# CDR3 substitutions in a nanobody against a PepSY domain-containing protein

The target, from a PepSY domain-containing protein of Bacillota: MKNNNLYISPMQARTIALDEANVKNAEFNYQKISTTGDEKIYRLDFNTDYMDYCCYVDAKNGEVLGFDCCPSAA

The starting nanobody (VHH): QVQLQESGGGLVAAGGSLRLSCAASGNISSNDVMGWYRQAPGKERELVASITGGGSTDYADSVKGRFTISRDNAKNTVYLAMASLKPEDTAVYYCAAAAGMRYRVFKLVRAMWDYWGQGTQVTVSS

The two are predicted to dock like this:
Amino acid sequence: MKNNNLYISPMQARTIALDEANVKNAEFNYQKISTTGDEKIYRLDFNTDYMDYCCYVDAKNGEVLGFDCCPSAA
Amino acid sequence: QVQLQESGGGLVAAGGSLRLSCAASGNISSNDVMGWYRQAPGKERELVASITGGGSTDYADSVKGRFTISRDNAKNTVYLAMASLKPEDTAVYYCAAAAGMRYRVFKLVRAMWDYWGQGTQVTVSS
Repeated sequence: MKNNNLYISPMQARTIALDEANVKNAEFNYQKISTTGDEKIYRLDFNTDYMDYCCYVDAKNGEVLGFDCCPSAA
Repeated sequence: QVQLQESGGGLVAAGGSLRLSCAASGNISSNDVMGWYRQAPGKERELVASITGGGSTDYADSVKGRFTISRDNAKNTVYLAMASLKPEDTAVYYCAAAAGMRYRVFKLVRAMWDYWGQGTQVTVSS
């Protein structure tokens, strides 16, 4: 809905996060959109069978701001 | 119920030193990225220093070589050692944490910080 058309979409952010994780598919469990001033970012938590991931993506330019992963709990 | 508690602020003469502490509790992991911001009167809050769960640090150009951020993971506490203080360092200093972001930080922006302390005043007299 918002007409500030310079932001990437949630689906584009997910694609960027999957590319950073080097996986084709994952289960996305959490998405947070945070805005402070002119900053807008996505936080994406997602997992595969063996790994949990957290990725921060700049909504304006698609830049990966941070990325962590760890083995999923047994 | 997440809390960040700053301490160590005060009045100090130019050229002096102070060490700020920030004790974290609640949902803040000892490995979460933490940092210090400051806000001088009439100015925007600015990032001063940050530290990752792995101990990697970053500093604003204005404080490089004078300020040192460190952490004690056993105490879940982050410190800011400030040396060679100048009157322009006068500000309220805020501790902040980015819950869930720990090791691989490529760029920190203000929207990433989930938790903030109440601030501690540092005043540097000439």

The site lies mostly on the target's β-strands. Ile41, Tyr56, Leu65 and Phe67 offer hydrophobic surface, accompanied by charged residues such as Glu20, Glu39, Glu63 and Asp68. The nanobody meets them with its CDR3 loop. Numbering runs sequentially along each chain, without an antibody scheme; here, every residue above 90 is the binder's and every lower one the target's.

All structures and binding outcomes here are computational predictions, not measurements. Each variant is compared with its parent, the best design so far.

## V109L

The binder's Val109 rests against the target's Glu39. Lengthening it to leucine has a positive predicted effect, and this variant becomes the parent. Leu109 also reaches Ile41 and Leu65, so the extra carbon probably covers more hydrophobic surface.

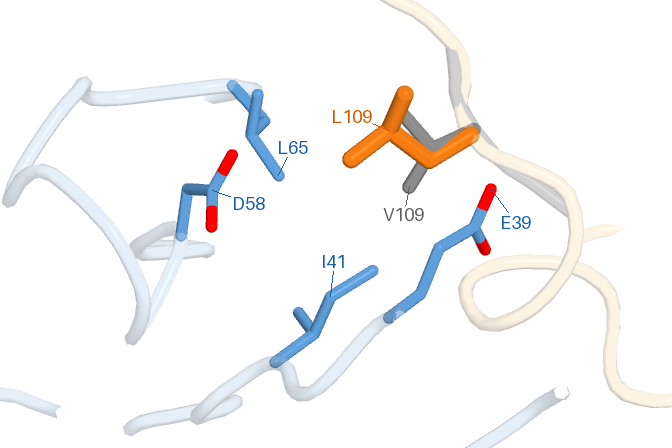
V109L, with the old side chain in gray, the new in orange, and target residues Glu39, Ile41 and Leu65 in blue. Each close-up shows one of several predicted models, with close polar atoms joined by dashes; the text goes by what most predictions agree on, which may be fewer bonds.

## K107F

Lys107, here changed to phenylalanine, forms a salt bridge with Glu63 and both packs against Leu65 and pairs with its backbone. Predicted affinity is much lower, and no reliable pose emerges. Losing the charge pair is a plausible cause.

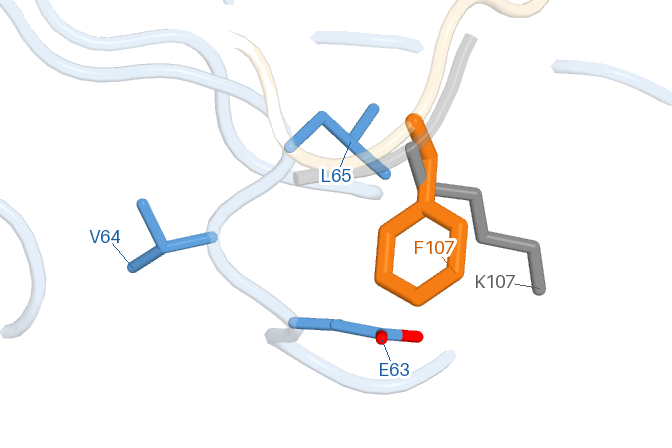
K107F beside target residues Glu63, Val64 and Leu65.

## G100P

Proline replaces Gly100, which only grazes Arg43, Cys54, Tyr56 and Asp68. The variant underperforms severely in silico and cannot be placed with confidence. Proline's ring may forbid a backbone shape that glycine allows.

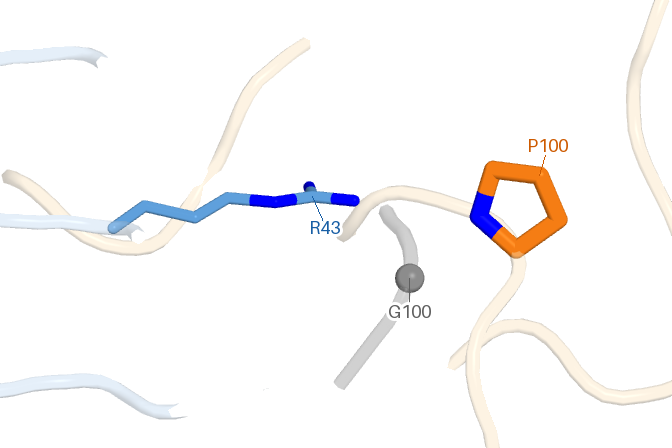
G100P near the target's Arg43.

## M101Y

Met101 lies against the target's Tyr56. With tyrosine in its place, the predicted effect is strongly negative. There is no dependable pose to inspect, but a rigid ring with a polar tip may fit poorly where flexible methionine sits.

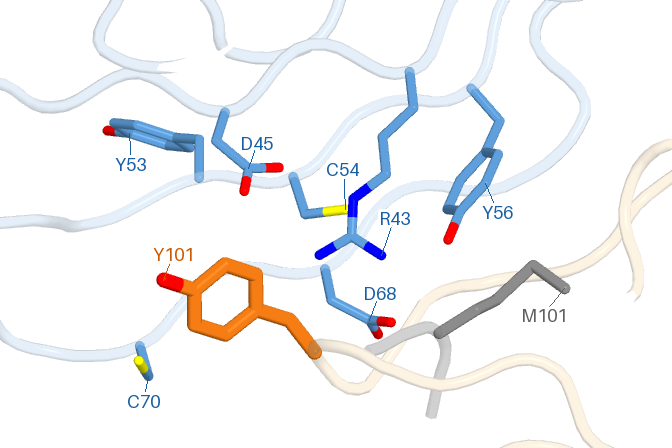
M101Y laid onto the parent's pose, with target residues including Cys54, Tyr56 and Asp68.

## R104N

Arg104 makes a salt bridge to Glu20, packs against Phe67, and has backbone hydrogen bonds with Phe67 and Asp68. Asparagine gives far lower predicted affinity and leaves the pose uncertain. Short and neutral, it presumably cannot replace the link to Glu20.

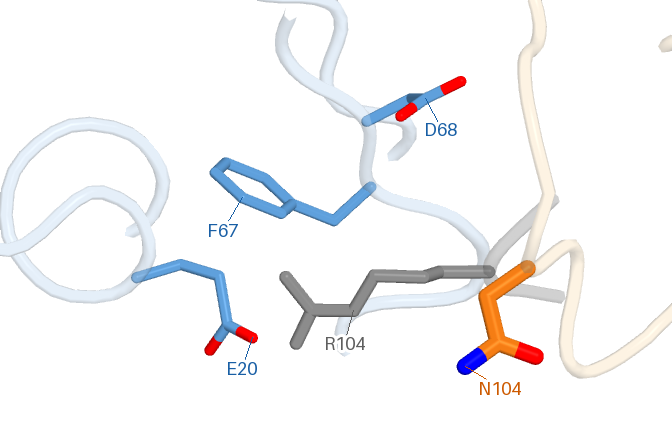
R104N with target residues Glu20, Phe67 and Asp68.

## Y103P

Tyr103 contacts Asp68 through packing and a backbone hydrogen bond. The proline variant underperforms in silico. Pro103 hardly meets Asp68, Ala99 and Arg102 lose their hydrogen bonds to the target, and Arg104 stops packing against Phe67. Proline, which lacks an amide hydrogen, seems to unsettle the whole stretch.

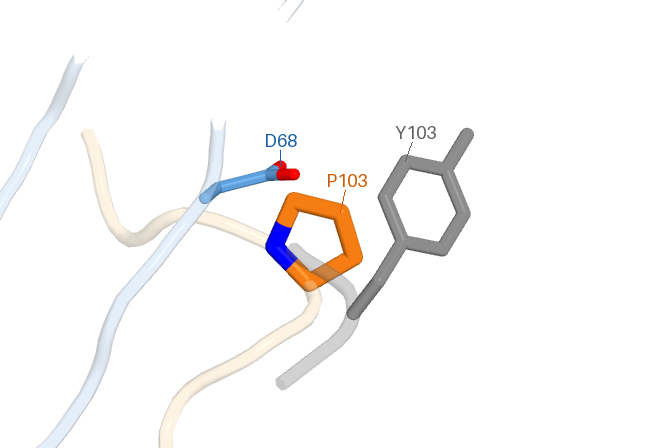
Y103P next to the target's Asp68.

## G100Y

Gly100, with its faint contacts around Cys54, now becomes tyrosine. Predicted affinity is lower. The ring does pack against Cys54, but this result and the proline one suggest that glycine's small size or flexibility is worth more.

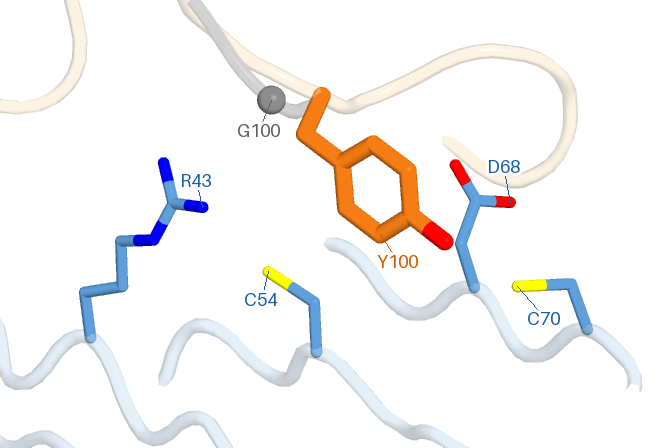
G100Y among target residues Arg43, Cys54, Asp68 and Cys70.

## R110E

Arg110 leans on Thr36 and has a backbone hydrogen bond to Glu39. Reversing its charge with glutamate has a negative predicted effect. Both contacts fade, and the Ala99–Arg43 and Arg104–Asp68 hydrogen bonds disappear. Repulsion from Glu39 may be shifting the loop.

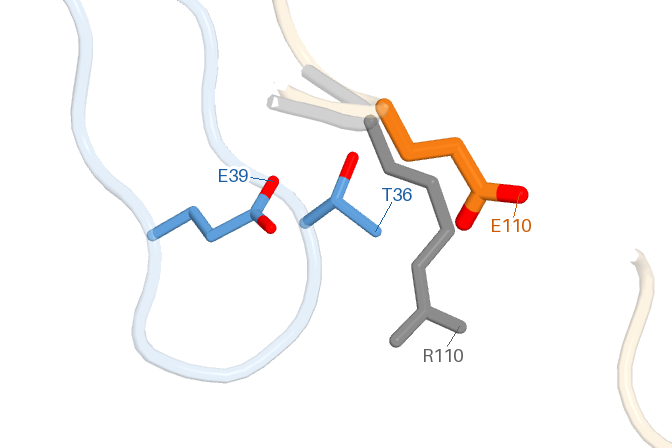
R110E with target residues Thr36 and Glu39.

## M101F

Phenylalanine takes the place of Met101, whose packing partner is Tyr56. The variant underperforms its parent in silico. Phe101 touches both Tyr56 and Gly66, so the contacts do not explain the loss.

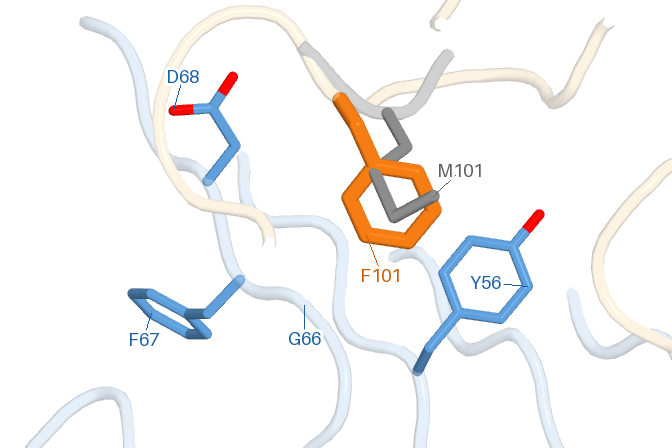
M101F with target residues Tyr56, Gly66, Phe67 and Asp68.

## M112L

Met112 nestles among Ile41, Tyr56 and Leu65. Leucine lowers predicted affinity sharply, with no trustworthy pose. Both side chains are hydrophobic, so shape is the likely issue: branched leucine may not fit where slender methionine does.

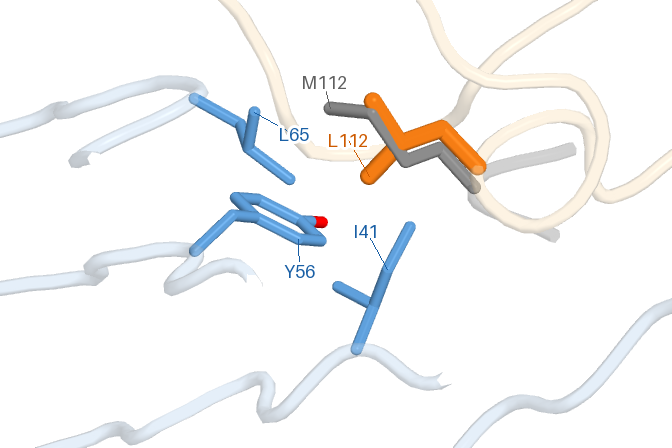
M112L amid target residues Ile41, Tyr56 and Leu65.

## A98I

Ala98 has no consistent contact with the target. With isoleucine there, the variant greatly outperforms the parent in silico, making A98I + V109L the new parent. Ile98 reaches Tyr56, probably filling space that alanine leaves empty.

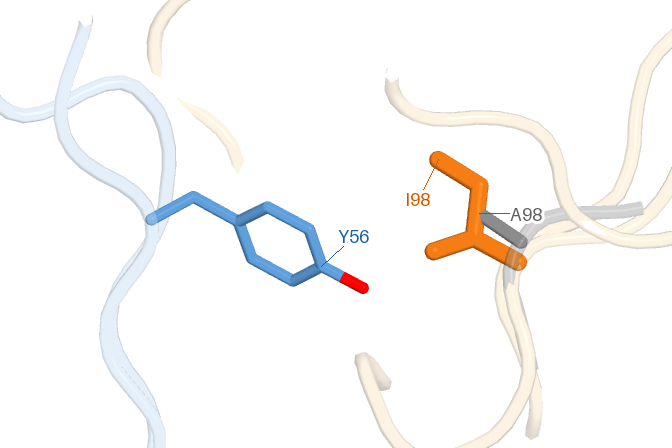
A98I beside the target's Tyr56.

## R110M

In this parent, Arg110 holds just its backbone hydrogen bond to Glu39. Methionine leaves predicted affinity essentially unchanged, so arginine stays. Met110 keeps the bond and lies against Thr36, suggesting that positive charge is dispensable here.

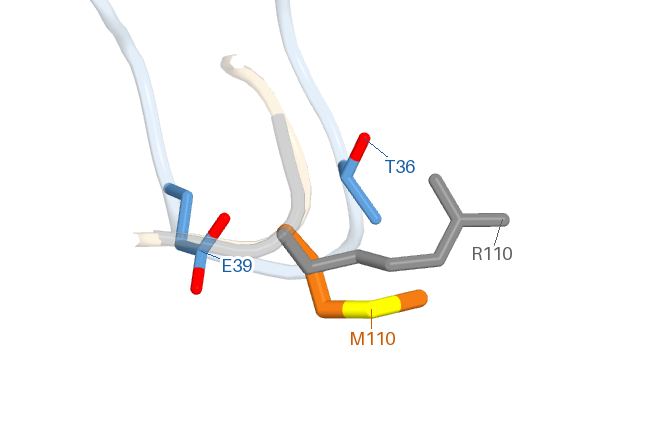
R110M near target residues Thr36 and Glu39.

## I98L

Ile98, resting on Tyr56, is exchanged for its isomer leucine. The predicted effect is about neutral, and the parent keeps isoleucine. Leu98 still meets Tyr56, while Met101 gains contact with Cys54 and Asp68, and Leu109 with Ile41. Hydrophobic bulk at position 98 seems to matter more than exact branching.

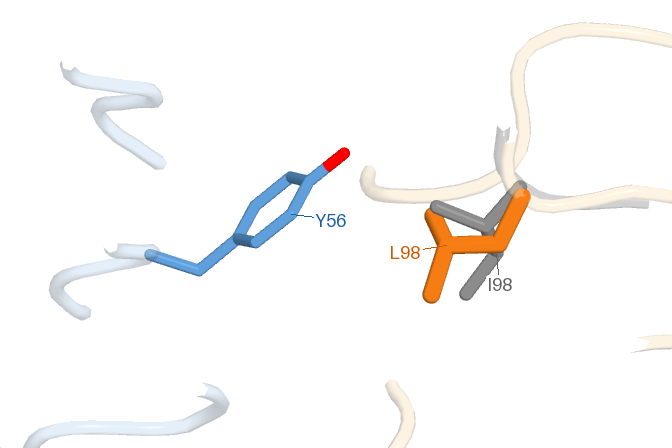
I98L against the target's Tyr56.

## R104P

Proline replaces Arg104, the partner of Glu20, Phe67 and Asp68. In silico, this variant underperforms by a wide margin. Pro104 retains packing and backbone pairing with Phe67 but loses the salt bridge and the Asp68 bond. As with asparagine, the missing charge is a likely cause.

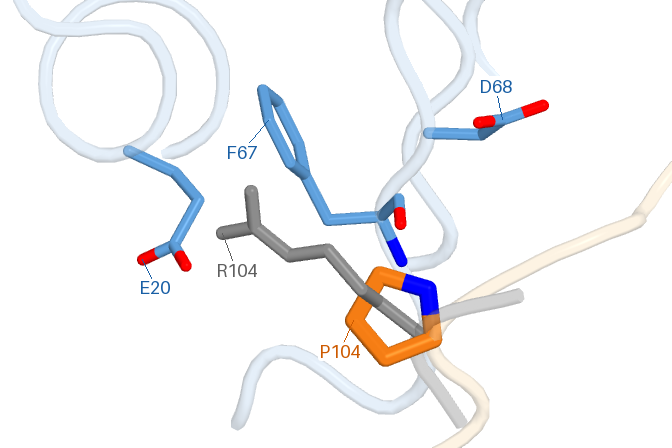
R104P with target residues Glu20, Phe67 and Asp68.

## A111G

Ala111 sits against Ser34 and Ile41, with a backbone hydrogen bond to Glu39. Trimming it to glycine lowers predicted affinity. The bond survives but the packing goes, and gains elsewhere (Leu109 against Ile41, a Met112 backbone bond to Tyr56) do not compensate. The methyl group probably fills a small hollow or steadies the loop.

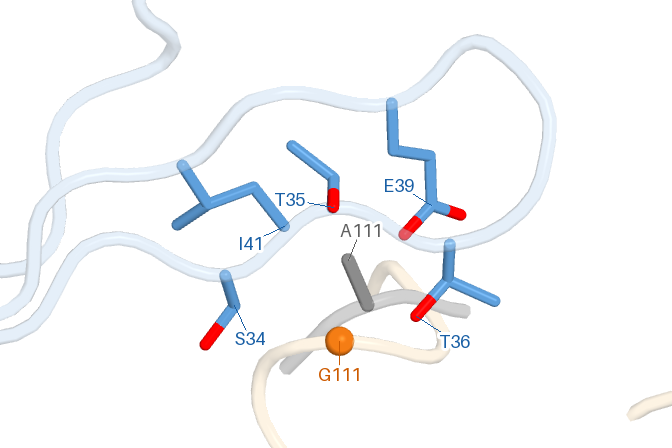
A111G with target residues including Ser34, Glu39 and Ile41.

## V105P

Val105 only brushes Leu65 and Gly66. The predicted effect of proline here is negative. Pro105 meets Tyr56, Met101 meets Asp68, and Arg102 gains a salt bridge to Asp68 and a hydrogen bond to the Cys69 backbone. However, Tyr103 loses its Asp68 bond, and Arg104 its Glu20 salt bridge and Phe67 backbone pairing. The loop appears to rearrange at the expense of more valuable contacts.

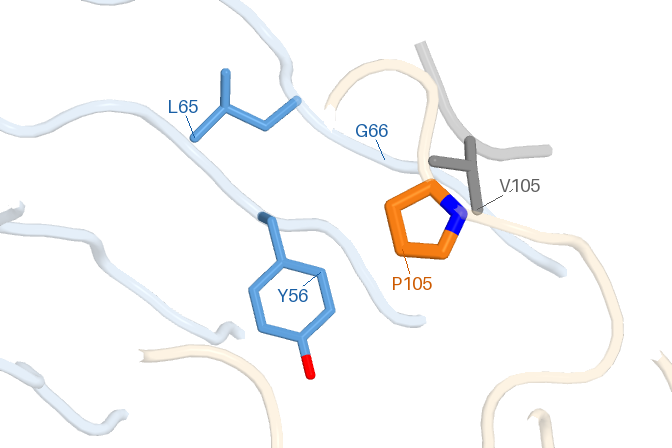
V105P near target residues Tyr56, Leu65 and Gly66.

## L109Y

Leu109 touches Glu39 and Leu65 in the current parent. Enlarged to tyrosine, it gives a variant that underperforms in silico. Tyr109 adds Ile41 to those contacts, but Ala111 loses its own contact with Ile41, which suggests crowding.

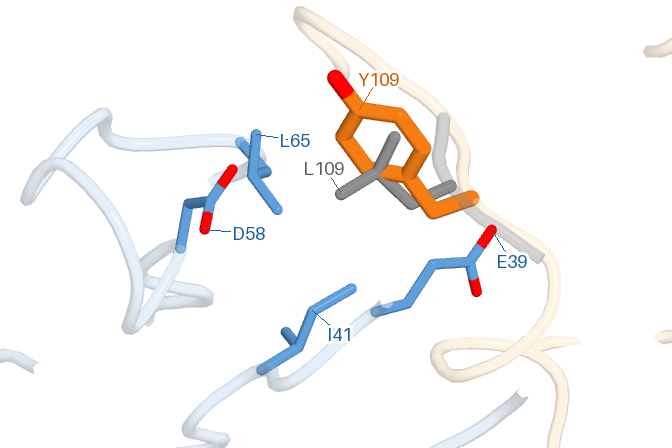
L109Y with target residues Glu39, Ile41, Asp58 and Leu65.

## R110A

Arg110, with its backbone bond to Glu39, is cut back to alanine. Predicted affinity is lower. The bond persists, so the contacts offer no explanation. Since methionine is tolerated, side-chain length may matter.

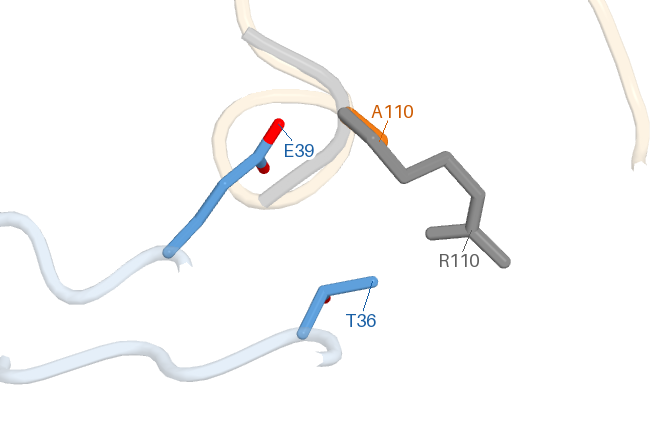
R110A beside target residues Thr36 and Glu39.

## M101F with Ile98 present

Met101, now lying against Tyr56 and Gly66, is again changed to phenylalanine. The variant outperforms the parent in silico and is carried forward. Phe101 spreads across Tyr56, Gly66, Phe67 and Asp68, and Gly100 gains a backbone hydrogen bond to Arg43.

Only A98I separates this parent from the one in which M101F is unfavorable. Ile98 and Phe101 both touch Tyr56, so isoleucine may position the loop to seat the ring. A rejected substitution can be worth retesting once its neighbors change.

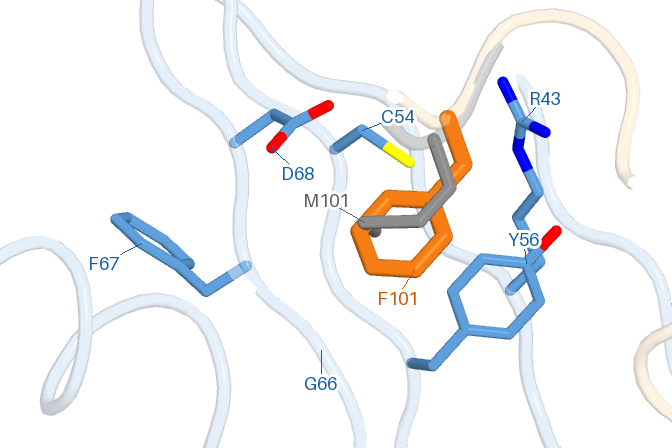
M101F with target residues including Arg43, Tyr56, Gly66, Phe67 and Asp68.

## The final design

The best design is A98I + M101F + V109L, with much higher predicted affinity than the start and a confidently modelled interface.

Its sequence: QVQLQESGGGLVAAGGSLRLSCAASGNISSNDVMGWYRQAPGKERELVASITGGGSTDYADSVKGRFTISRDNAKNTVYLAMASLKPEDTAVYYCAAIAGFRYRVFKLLRAMWDYWGQGTQVTVSS

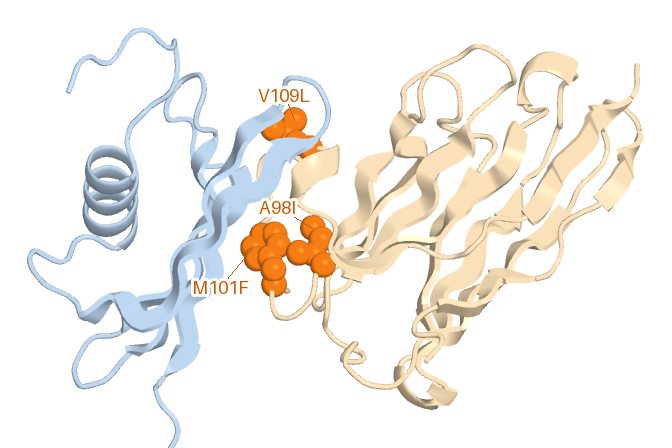
The final complex, with the target pale blue, the binder pale orange, and the side chains of A98I + M101F + V109L as orange spheres.

## What this target wants from a binder

The predictions favor well-fitted hydrophobic side chains over the target's Tyr56, Ile41 and Leu65. On the binder, that means isoleucine or leucine at 98, leucine at 109, alanine at 111 and methionine at 112. Phenylalanine is favored at 101 once Ile98 is present.

They also favor keeping Arg104 and Lys107, whose positive charges meet the target's Glu20 and Glu63 while their backbones pair with Phe67 and Leu65. Position 110 suits a long, non-acidic side chain such as arginine or methionine. Phe106 along the target's Val64 to Gly66, and the Asp114 salt bridge to Lys32, are also part of the modelled interface, though neither is tested.

The predictions argue against proline at 100, 103, 104 or 105, tyrosine at 100, 101 or 109, leucine at 112, and trimming 110 or 111. Added contacts alone are a poor guide, especially when they displace existing salt bridges, backbone bonds or close packing.